Client: Which surface does this nanobody cover? Its target is a DUF2185 domain-containing protein from Burkholderia.

Target sequence: MATREWPFPDPQNVAVIADKRILQGQDWIAYVSHDRDDGMWQFHANRTEPLNENDASVVSLKNVTDIDSTVFALSNLPVGWHAWRSSRNSEWKTAENKDC

Starting nanobody: EVQLQASGGGFVQPGGSLRLSCAASGSTSSISSVGWFRQAPGKEREFVSAIKAGRRVRSYYADSVKGRFTISRDNSKNTVYLQMNSLRAEDTATYYCAPPKSALDDDDYAYWGQGTQVTVSS

Predicted structure:
């Protein structure tokens, strides 16, 4: 029954960037990027302005998935792509991130 | 394959400063993004700072070092620096630089190298 295996190609403890609001339980994950330049993942809350560096922390990918398992649906999101949704219960929309 | 080498550690009194360097060795590839990590004896490896390439260069810091440490990049030398000011005894650790994608707790995920020792003591 290890049927819910870790679906990301990245190890569970890989360093990722996450919005402090998500980590503090004060918001939900609205935007995810899988960065072209370095392969890092970023998880942003529902903000009206771009995430400021001071509003982010570096944590493990497992920490993020423990907080919000809906990001498992993005485990196959290719490097250089990003994802967004309008609510925590909405399906992810994805596209290649040309601005990377 | 890019191999990152950390250097510039040393012995310093509290309140002092050191500048660490992270350079690619065995490769001419440009360093695009670098993370600094540190490990004190008997403690888990922890994130210190990272610099990411992109449309705008972005820098990230652990709360414990904000305002005291500054990460920077010199593209002409393909080198990333960590300027450490106002050093404290609790900053004593072996410092490693690695790709930002490196695992926080796993020695096997990224090639960490030997690191550079920073010792802050009276």
């Amino acid at each position: 029954m290890a049927t819910r295996e870790w679906p990301f190609p990245d190890p569970q403890n890989v360093a990722v960037i996450a919005d402090k609001r998500i980590l503090q339980g004060q918001d939900w994950i609205a935007y995810v990027s899988h960065d072209r330049d370095d392969g890092m993942w970023q998880f942003h809350a529902n903000r009206t302005e771009p995430l400021n560096e001071n509003d982010a922390s570096v944590v493990s990918l497992k920490n993020v998935t423990d907080i919000d398992s809906t990001v498992f649906a993005l485990s196959n999101l290719p490097v250089g792509w990003h994802a967004w949704r309008s609510s925590r219960n909405s399906e992810w929309k994805t596209a290649e991130n040309k601005d990377c | 394959e890019v191999q990152l080498q950390a250097s510039g550690g040393g012995f310093v009194q509290p309140g002092g400063s050191l500048r660490l360097s992270c350079a690619a060795s065995g490769s001419t590839s440009s360093i695009s993004s670098v993370g600094w990590f540190r490990q004190a004896p008997g403690k888990e490896r922890e994130f210190v700072s990272a610099i990411k390439a992109g449309r705008r260069v972005r820098s990230y810091y652990a709360d414990s070092v904000k305002g005291r440490f500054t990460i920077s990049r010199d593209n002409s030398k393909n080198t990333v620096y960590l300027q450490m000011n106002s050093l404290r005894a609790e900053d004593t650790a072996t410092y490693y630089c690695a790709p930002p994608k490196s695992a926080l707790d796993d020695d096997d995920y990224a090639y960490w190298g030997q690191g550079t020792q920073v010792t802050v003591s009276s």

Consultant: It covers a patch of target strands carrying A15, I17, M40, V58 and V59, bordered by the N13 loop, the acidic loop around D38, and helical K20 and E53. Numbering is sequential along each chain, with no antibody scheme. None of these binders has been made or assayed, so structures and outcomes alike are computed. Each variant is compared with the reference, the best design up to that point.

Client: What does S32→Y do in the nanobody's CDR1?

Consultant: Predicted binding is weaker. The serine only grazes target D37, and with tyrosine the complex has no reliable model. The ring may fit poorly at this edge.

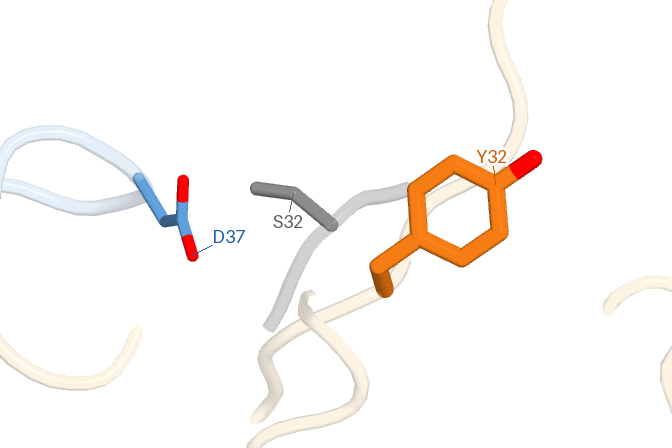
S32→Y near target D37, with the old side chain gray, the new one orange and target residues blue. Here and below, any dashes link polar atoms that lie close in one sampled model; the discussion ignores those that don't recur across predictions.

Client: And S59→G in CDR2?

Consultant: It ranks lower. Both residues merely brush target E53, but binder R56 loses its salt bridge to E53, and binder A103 moves from target N13 to P11. Glycine's flexibility might loosen the strand that supports R56.

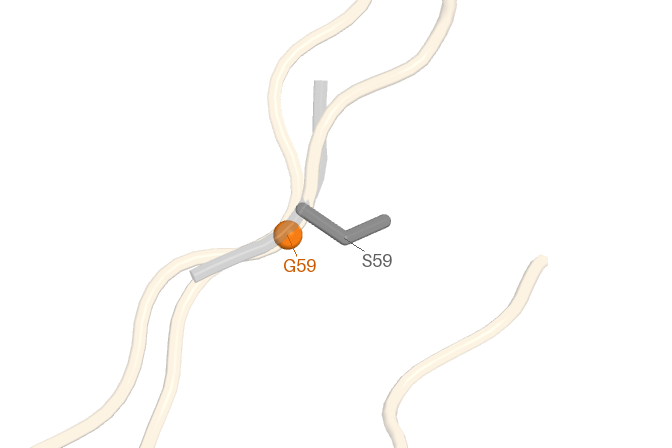
S59→G, with no target residue close enough to be drawn.

Client: How about A103→T in CDR3?

Consultant: Predicted binding is about the same. Threonine rests against target N13 as alanine does, so there seems to be room for a little more side chain. The reference stays.

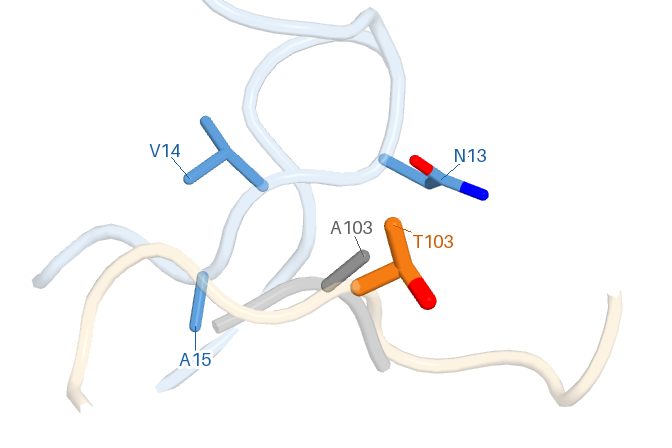
A103→T beside target N13, V14 and A15.

Client: What about R55→F + P100→Y?

Consultant: That variant is predicted to bind far more weakly. In the reference, CDR2's R55 is just within reach of target D99, and CDR3's P100 lies against target M40. The variant cannot be placed reliably. Losing a positive charge or a rigid proline could each matter, but their effects can't be separated.

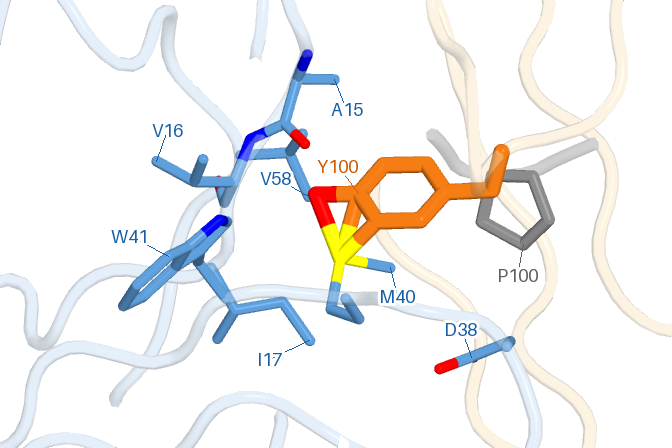
P100→Y among target A15, I17, D38, M40 and V58.

Client: What happens with L104→Y in CDR3?

Consultant: It is a much poorer predicted binder. Leucine sits against target A15, V59 and S60, while its backbone hydrogen-bonds to that of target N13. Tyrosine gives no dependable model, perhaps because its long, rigid ring doesn't suit that space.

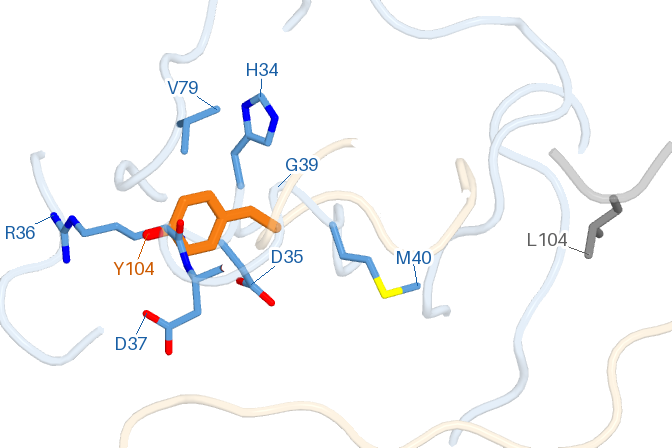
L104→Y laid onto the earlier design's pose, with target H34, D35, R36, D37, G39 and M40.

Client: And L104→P?

Consultant: The ranking hardly moves. Proline, which has no backbone NH, gives up the hydrogen bond and leucine's side-chain contacts, and leans on target N13 instead. Binder P100 gains target D38, binder A103 shifts from target N13 to P11, and binder Y60 loses target A56. Leucine itself appears dispensable, though the reference keeps it.

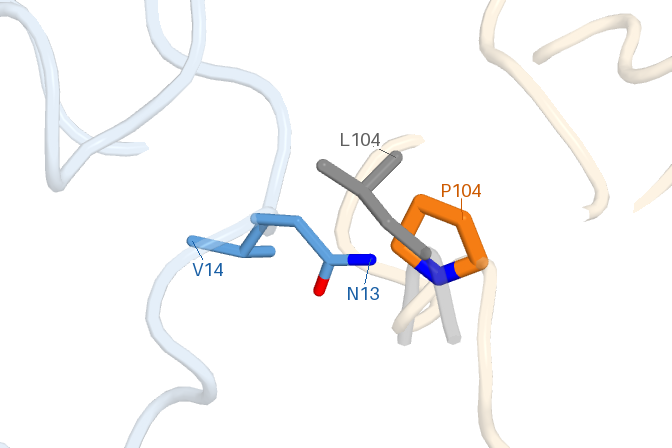
L104→P near target N13 and V14, with the old binder laid onto the new pose.

Client: What does S33→H do in CDR1?

Consultant: It is expected to reduce affinity. Serine nestles against target D38 and hydrogen-bonds to it, a natural pairing of hydroxyl and carboxylate. Histidine can donate hydrogen bonds too, though with different geometry, and here the binder's placement becomes uncertain.

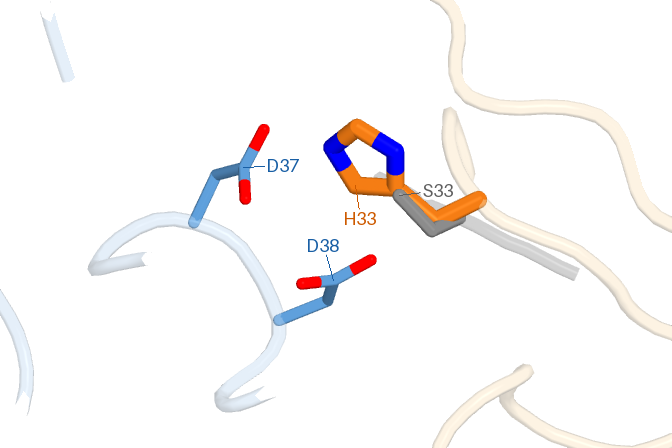
S33→H beside target D37 and D38.

Client: And S33→G?

Consultant: This one ranks lower too, again without a trustworthy model. Glycine has no hydroxyl to offer target D38, which suggests that smallness alone is not enough.

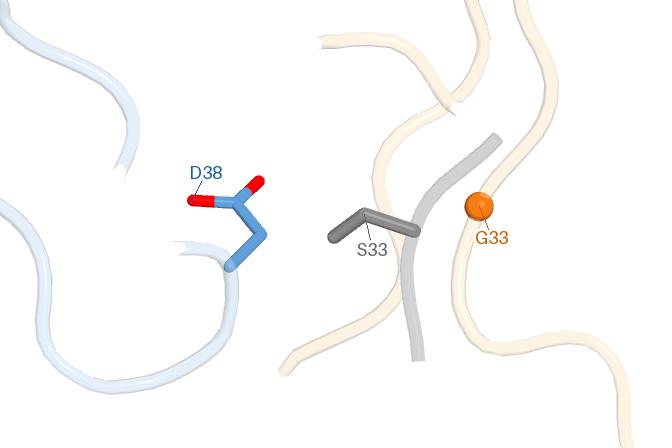
S33→G beside target D38.

Client: What about K52→Y in CDR2?

Consultant: Predicted binding is weaker. Lysine lays its hydrocarbon stem along target I17 and M40 and forms salt bridges with target D35 and D38. Tyrosine cannot supply that charge, a likely reason why no convincing complex emerges.

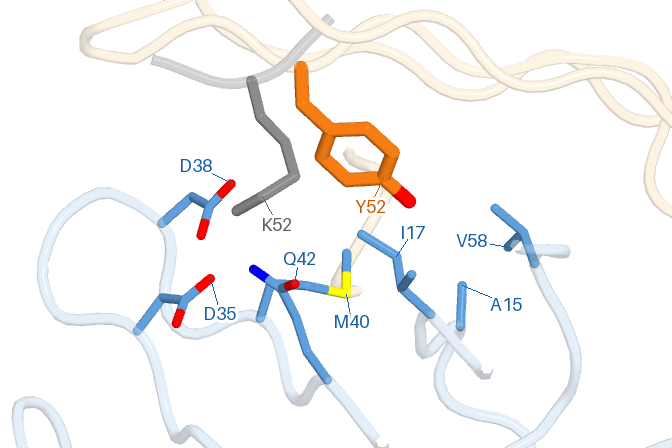
K52→Y among target I17, D35, D38, M40 and Q42.

Client: How does S33→V fare?

Consultant: It ranks far lower, with no credible placement. Valine would put a branched, nonpolar group where serine bonds to target D38, and covering a carboxylate without giving it a partner is generally costly.

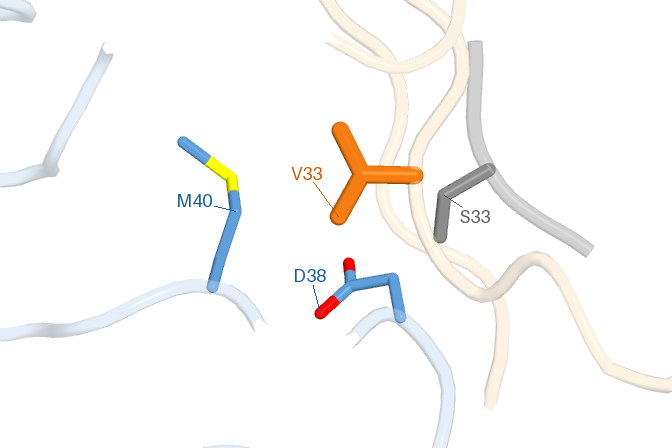
S33→V laid onto the earlier design's pose, near target D38 and M40.

Client: What about D105→F in CDR3?

Consultant: It is a better predicted binder and becomes the reference. Both residues only skim target N13, and binder A103 loses its contact there, so the contacts don't explain the gain. Removing a negative charge near an acidic target might help.

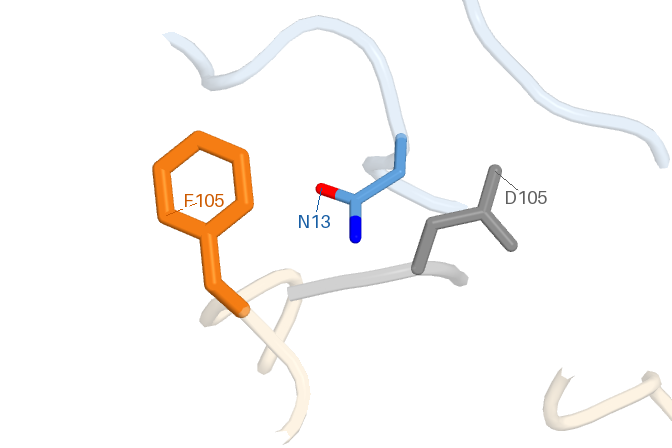
D105→F near target N13, with the old binder laid onto the new pose.

Client: And K52→I on that reference?

Consultant: The variant is predicted to bind much more weakly. Here lysine touches target I17 and still bridges to D35 and D38, whereas isoleucine yields no reliable complex. With both uncharged replacements ranking lower, the positive charge is probably what this spot needs.

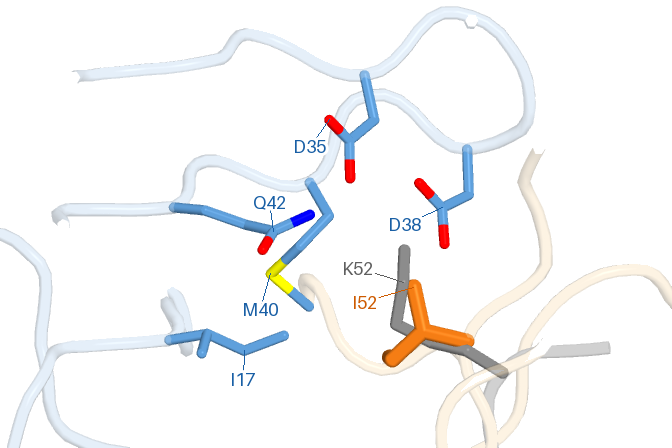
K52→I among target I17, D35, D38, M40 and Q42.

Client: What does K101→N + L104→V do in CDR3?

Consultant: The pair is expected to enhance affinity, and both mutations are carried forward. K101 has a salt bridge to target D10, touches V14 and G39, and hydrogen-bonds to the G39 backbone; asparagine keeps only a faint contact with V14. Meanwhile L104, which in the reference hardly reaches target N13, gives way to a valine that bonds backbone to backbone with N13 and meets A15. Binder K52 gains target M40 and Q42, and binder R55 gains target D99. The loop may seat better overall, but neither mutation can be credited alone.

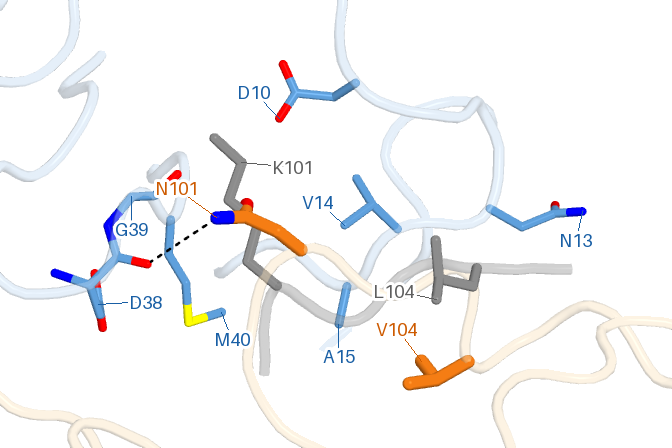
K101→N + L104→V with target D10, N13, V14, A15 and G39.

Client: How about G54→R in CDR2?

Consultant: It ranks lower. Glycine scarcely reaches target D37, while arginine lies against it and hydrogen-bonds to the backbone of target C100. Binder K52 adds a salt bridge to target D37 but loses close packing with D38, M40 and Q42, and binder N101 gains target G39. The new side chain may nudge CDR2 out of its preferred seat.

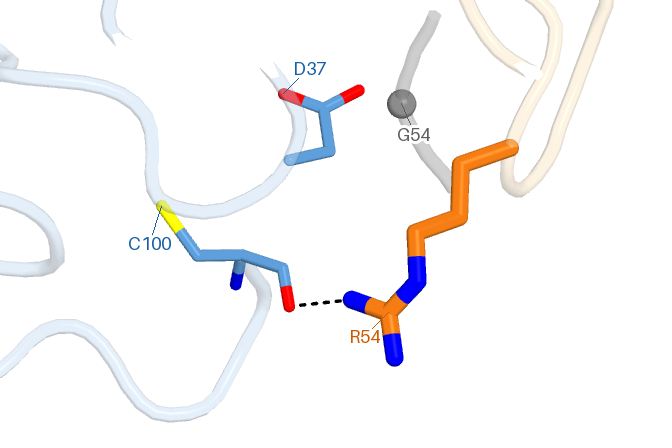
G54→R beside target D37 and C100.

Client: What does F105→Y change?

Consultant: Predicted binding is far weaker. In the current reference, F105 sits against target N13, A15, V59 and S60, much where L104 is in the starting design, and shares a backbone hydrogen bond with N13. Tyrosine keeps only the packing with N13. Binder K52 also loses target Q42 and binder R55 loses target D99, despite new contacts from binder R58 and N101. The largely nonpolar patch probably has no place for the added hydroxyl.

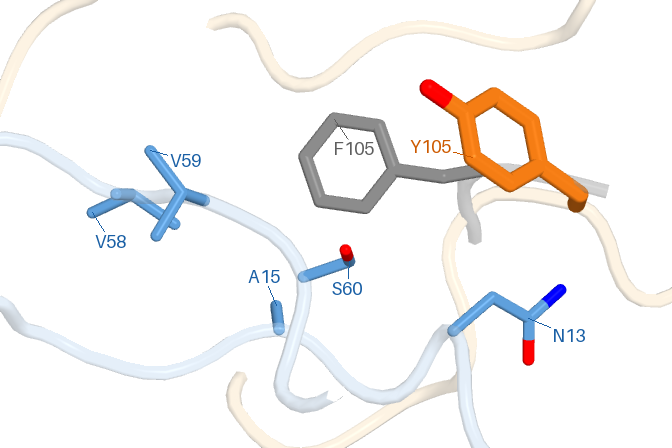
F105→Y with target N13, A15, V58, V59 and S60.

Client: And S32→L + S33→Y in CDR1?

Consultant: Predicted affinity is essentially unchanged, so the reference stays. Leucine makes fuller contact with target D37, and tyrosine trades serine's hydrogen bond for packing against target D38 and M40. Binder K52 loses its packing with those two and Q42. The exchanges may cancel out; either way, position 33 can take a large residue in this combination.

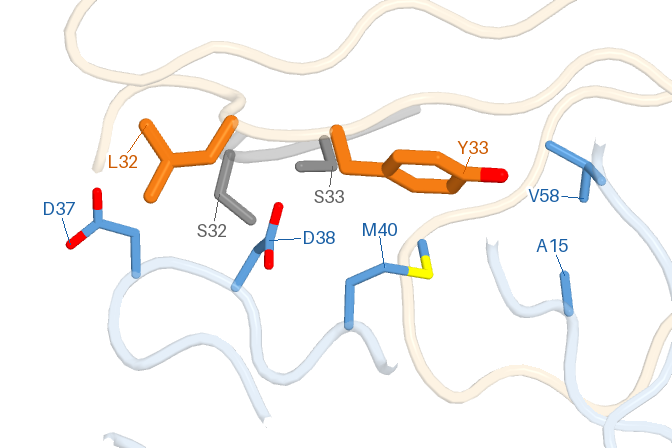
S32→L + S33→Y near target D37, D38 and M40.

Client: What about G54→Y?

Consultant: It is a poorer predicted binder. Unlike glycine, tyrosine presses against target D37 and C100 and bonds to the C100 backbone. As with arginine, binder K52 gains target D37 and loses M40 and Q42. Binder N101 picks up target G39 and M40, but binder R58 loses a salt bridge to target E53. Two unlike side chains cause a similar shift, which points to bulk or the loss of glycine's backbone freedom.

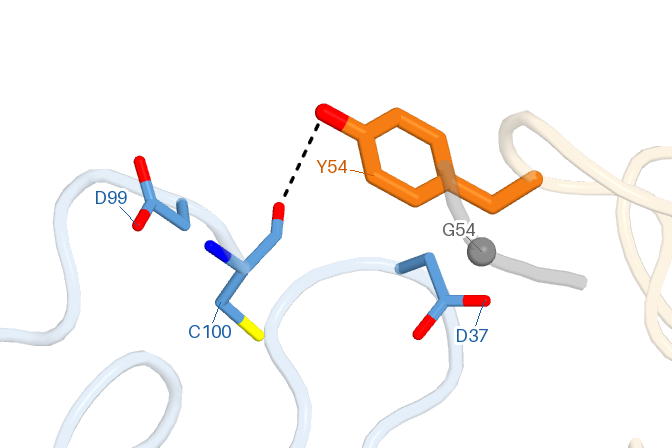
G54→Y beside target D37, D99 and C100.

Client: How does S102→F + D106→E fare in CDR3?

Consultant: It ranks about level and isn't kept. Old and new residues alike only brush the target, around V14 for position 102 and N13 for 106. Binder V104 and F105 lose target A15, and binder R55 loses its hydrogen bond to target D99. The contacts don't show why these losses are tolerated.

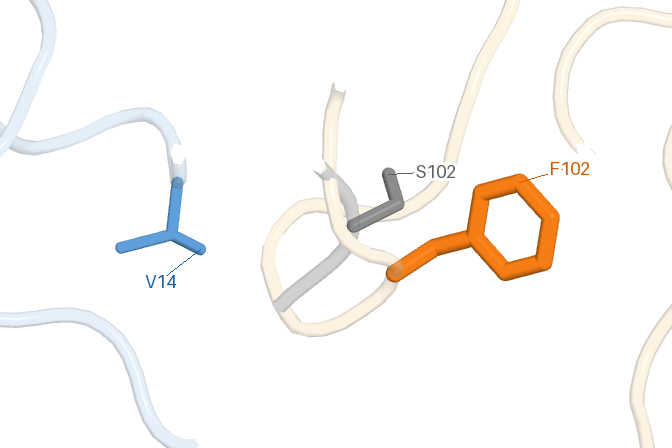
S102→F near target V14.

Client: And A103→D?

Consultant: The variant is predicted to bind more tightly and becomes the reference. Alanine simply touches target N13; aspartate also meets P11 and hydrogen-bonds to the backbone of N13 and V14. Binder F37 gains target V58, while binder V104 loses target A15. A carboxylate is a good acceptor for backbone NH groups, which may explain why it helps where threonine, on the starting design, makes no difference.

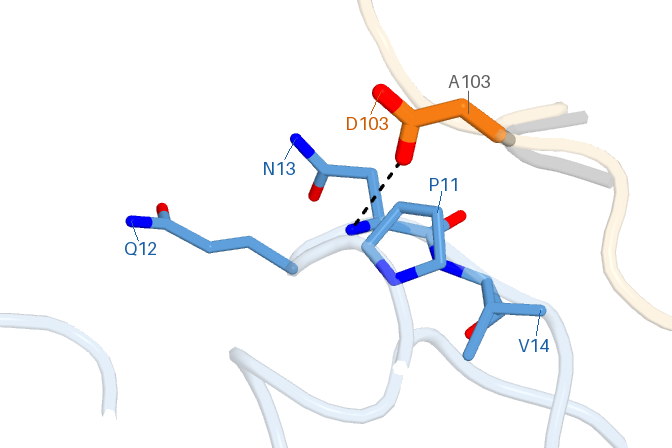
A103→D with target P11, Q12, N13 and V14.

Client: Which design is best overall?

Consultant: The one carrying K101→N + A103→D + L104→V + D105→F, all in CDR3. It is a far better predicted binder than the start, and its interface is modelled with confidence.

Its sequence: EVQLQASGGGFVQPGGSLRLSCAASGSTSSISSVGWFRQAPGKEREFVSAIKAGRRVRSYYADSVKGRFTISRDNSKNTVYLQMNSLRAEDTATYYCAPPNSDVFDDDYAYWGQGTQVTVSS

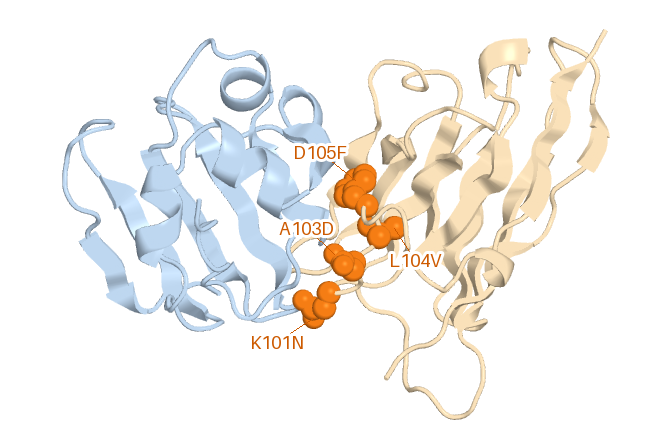
The whole final complex, target pale blue and binder pale orange, with side chains that differ from the start as orange spheres.

Client: So what does this target want from a binder?

Consultant: The predictions favor a CDR3 that hydrogen-bonds to the backbone of the target's N13 loop, with aspartate at 103, a compact residue such as valine at 104, and phenylalanine at 105 covering target A15, V59 and S60. They favor lysine at binder 52, its charge paired with target D35 and D38 and its stem along I17 and M40. Serine at binder 33 suits target D38, and glycine is preferred at binder 54.

Around these, binder F37 and F47 cover target V58, Y60 lies on target I17, E53 and A56, and R56 and D63 form salt bridges with target E53 and K20, though none of those binder positions is varied here.

The predictions disfavor uncharged replacements at 52, bulk at 54, glycine at 59, tyrosine at 32, 104 or 105, histidine, glycine or valine at 33, and R55→F + P100→Y together. Extra contacts at the rim are no guarantee of stronger predicted binding, particularly when they come with losses elsewhere in the interface.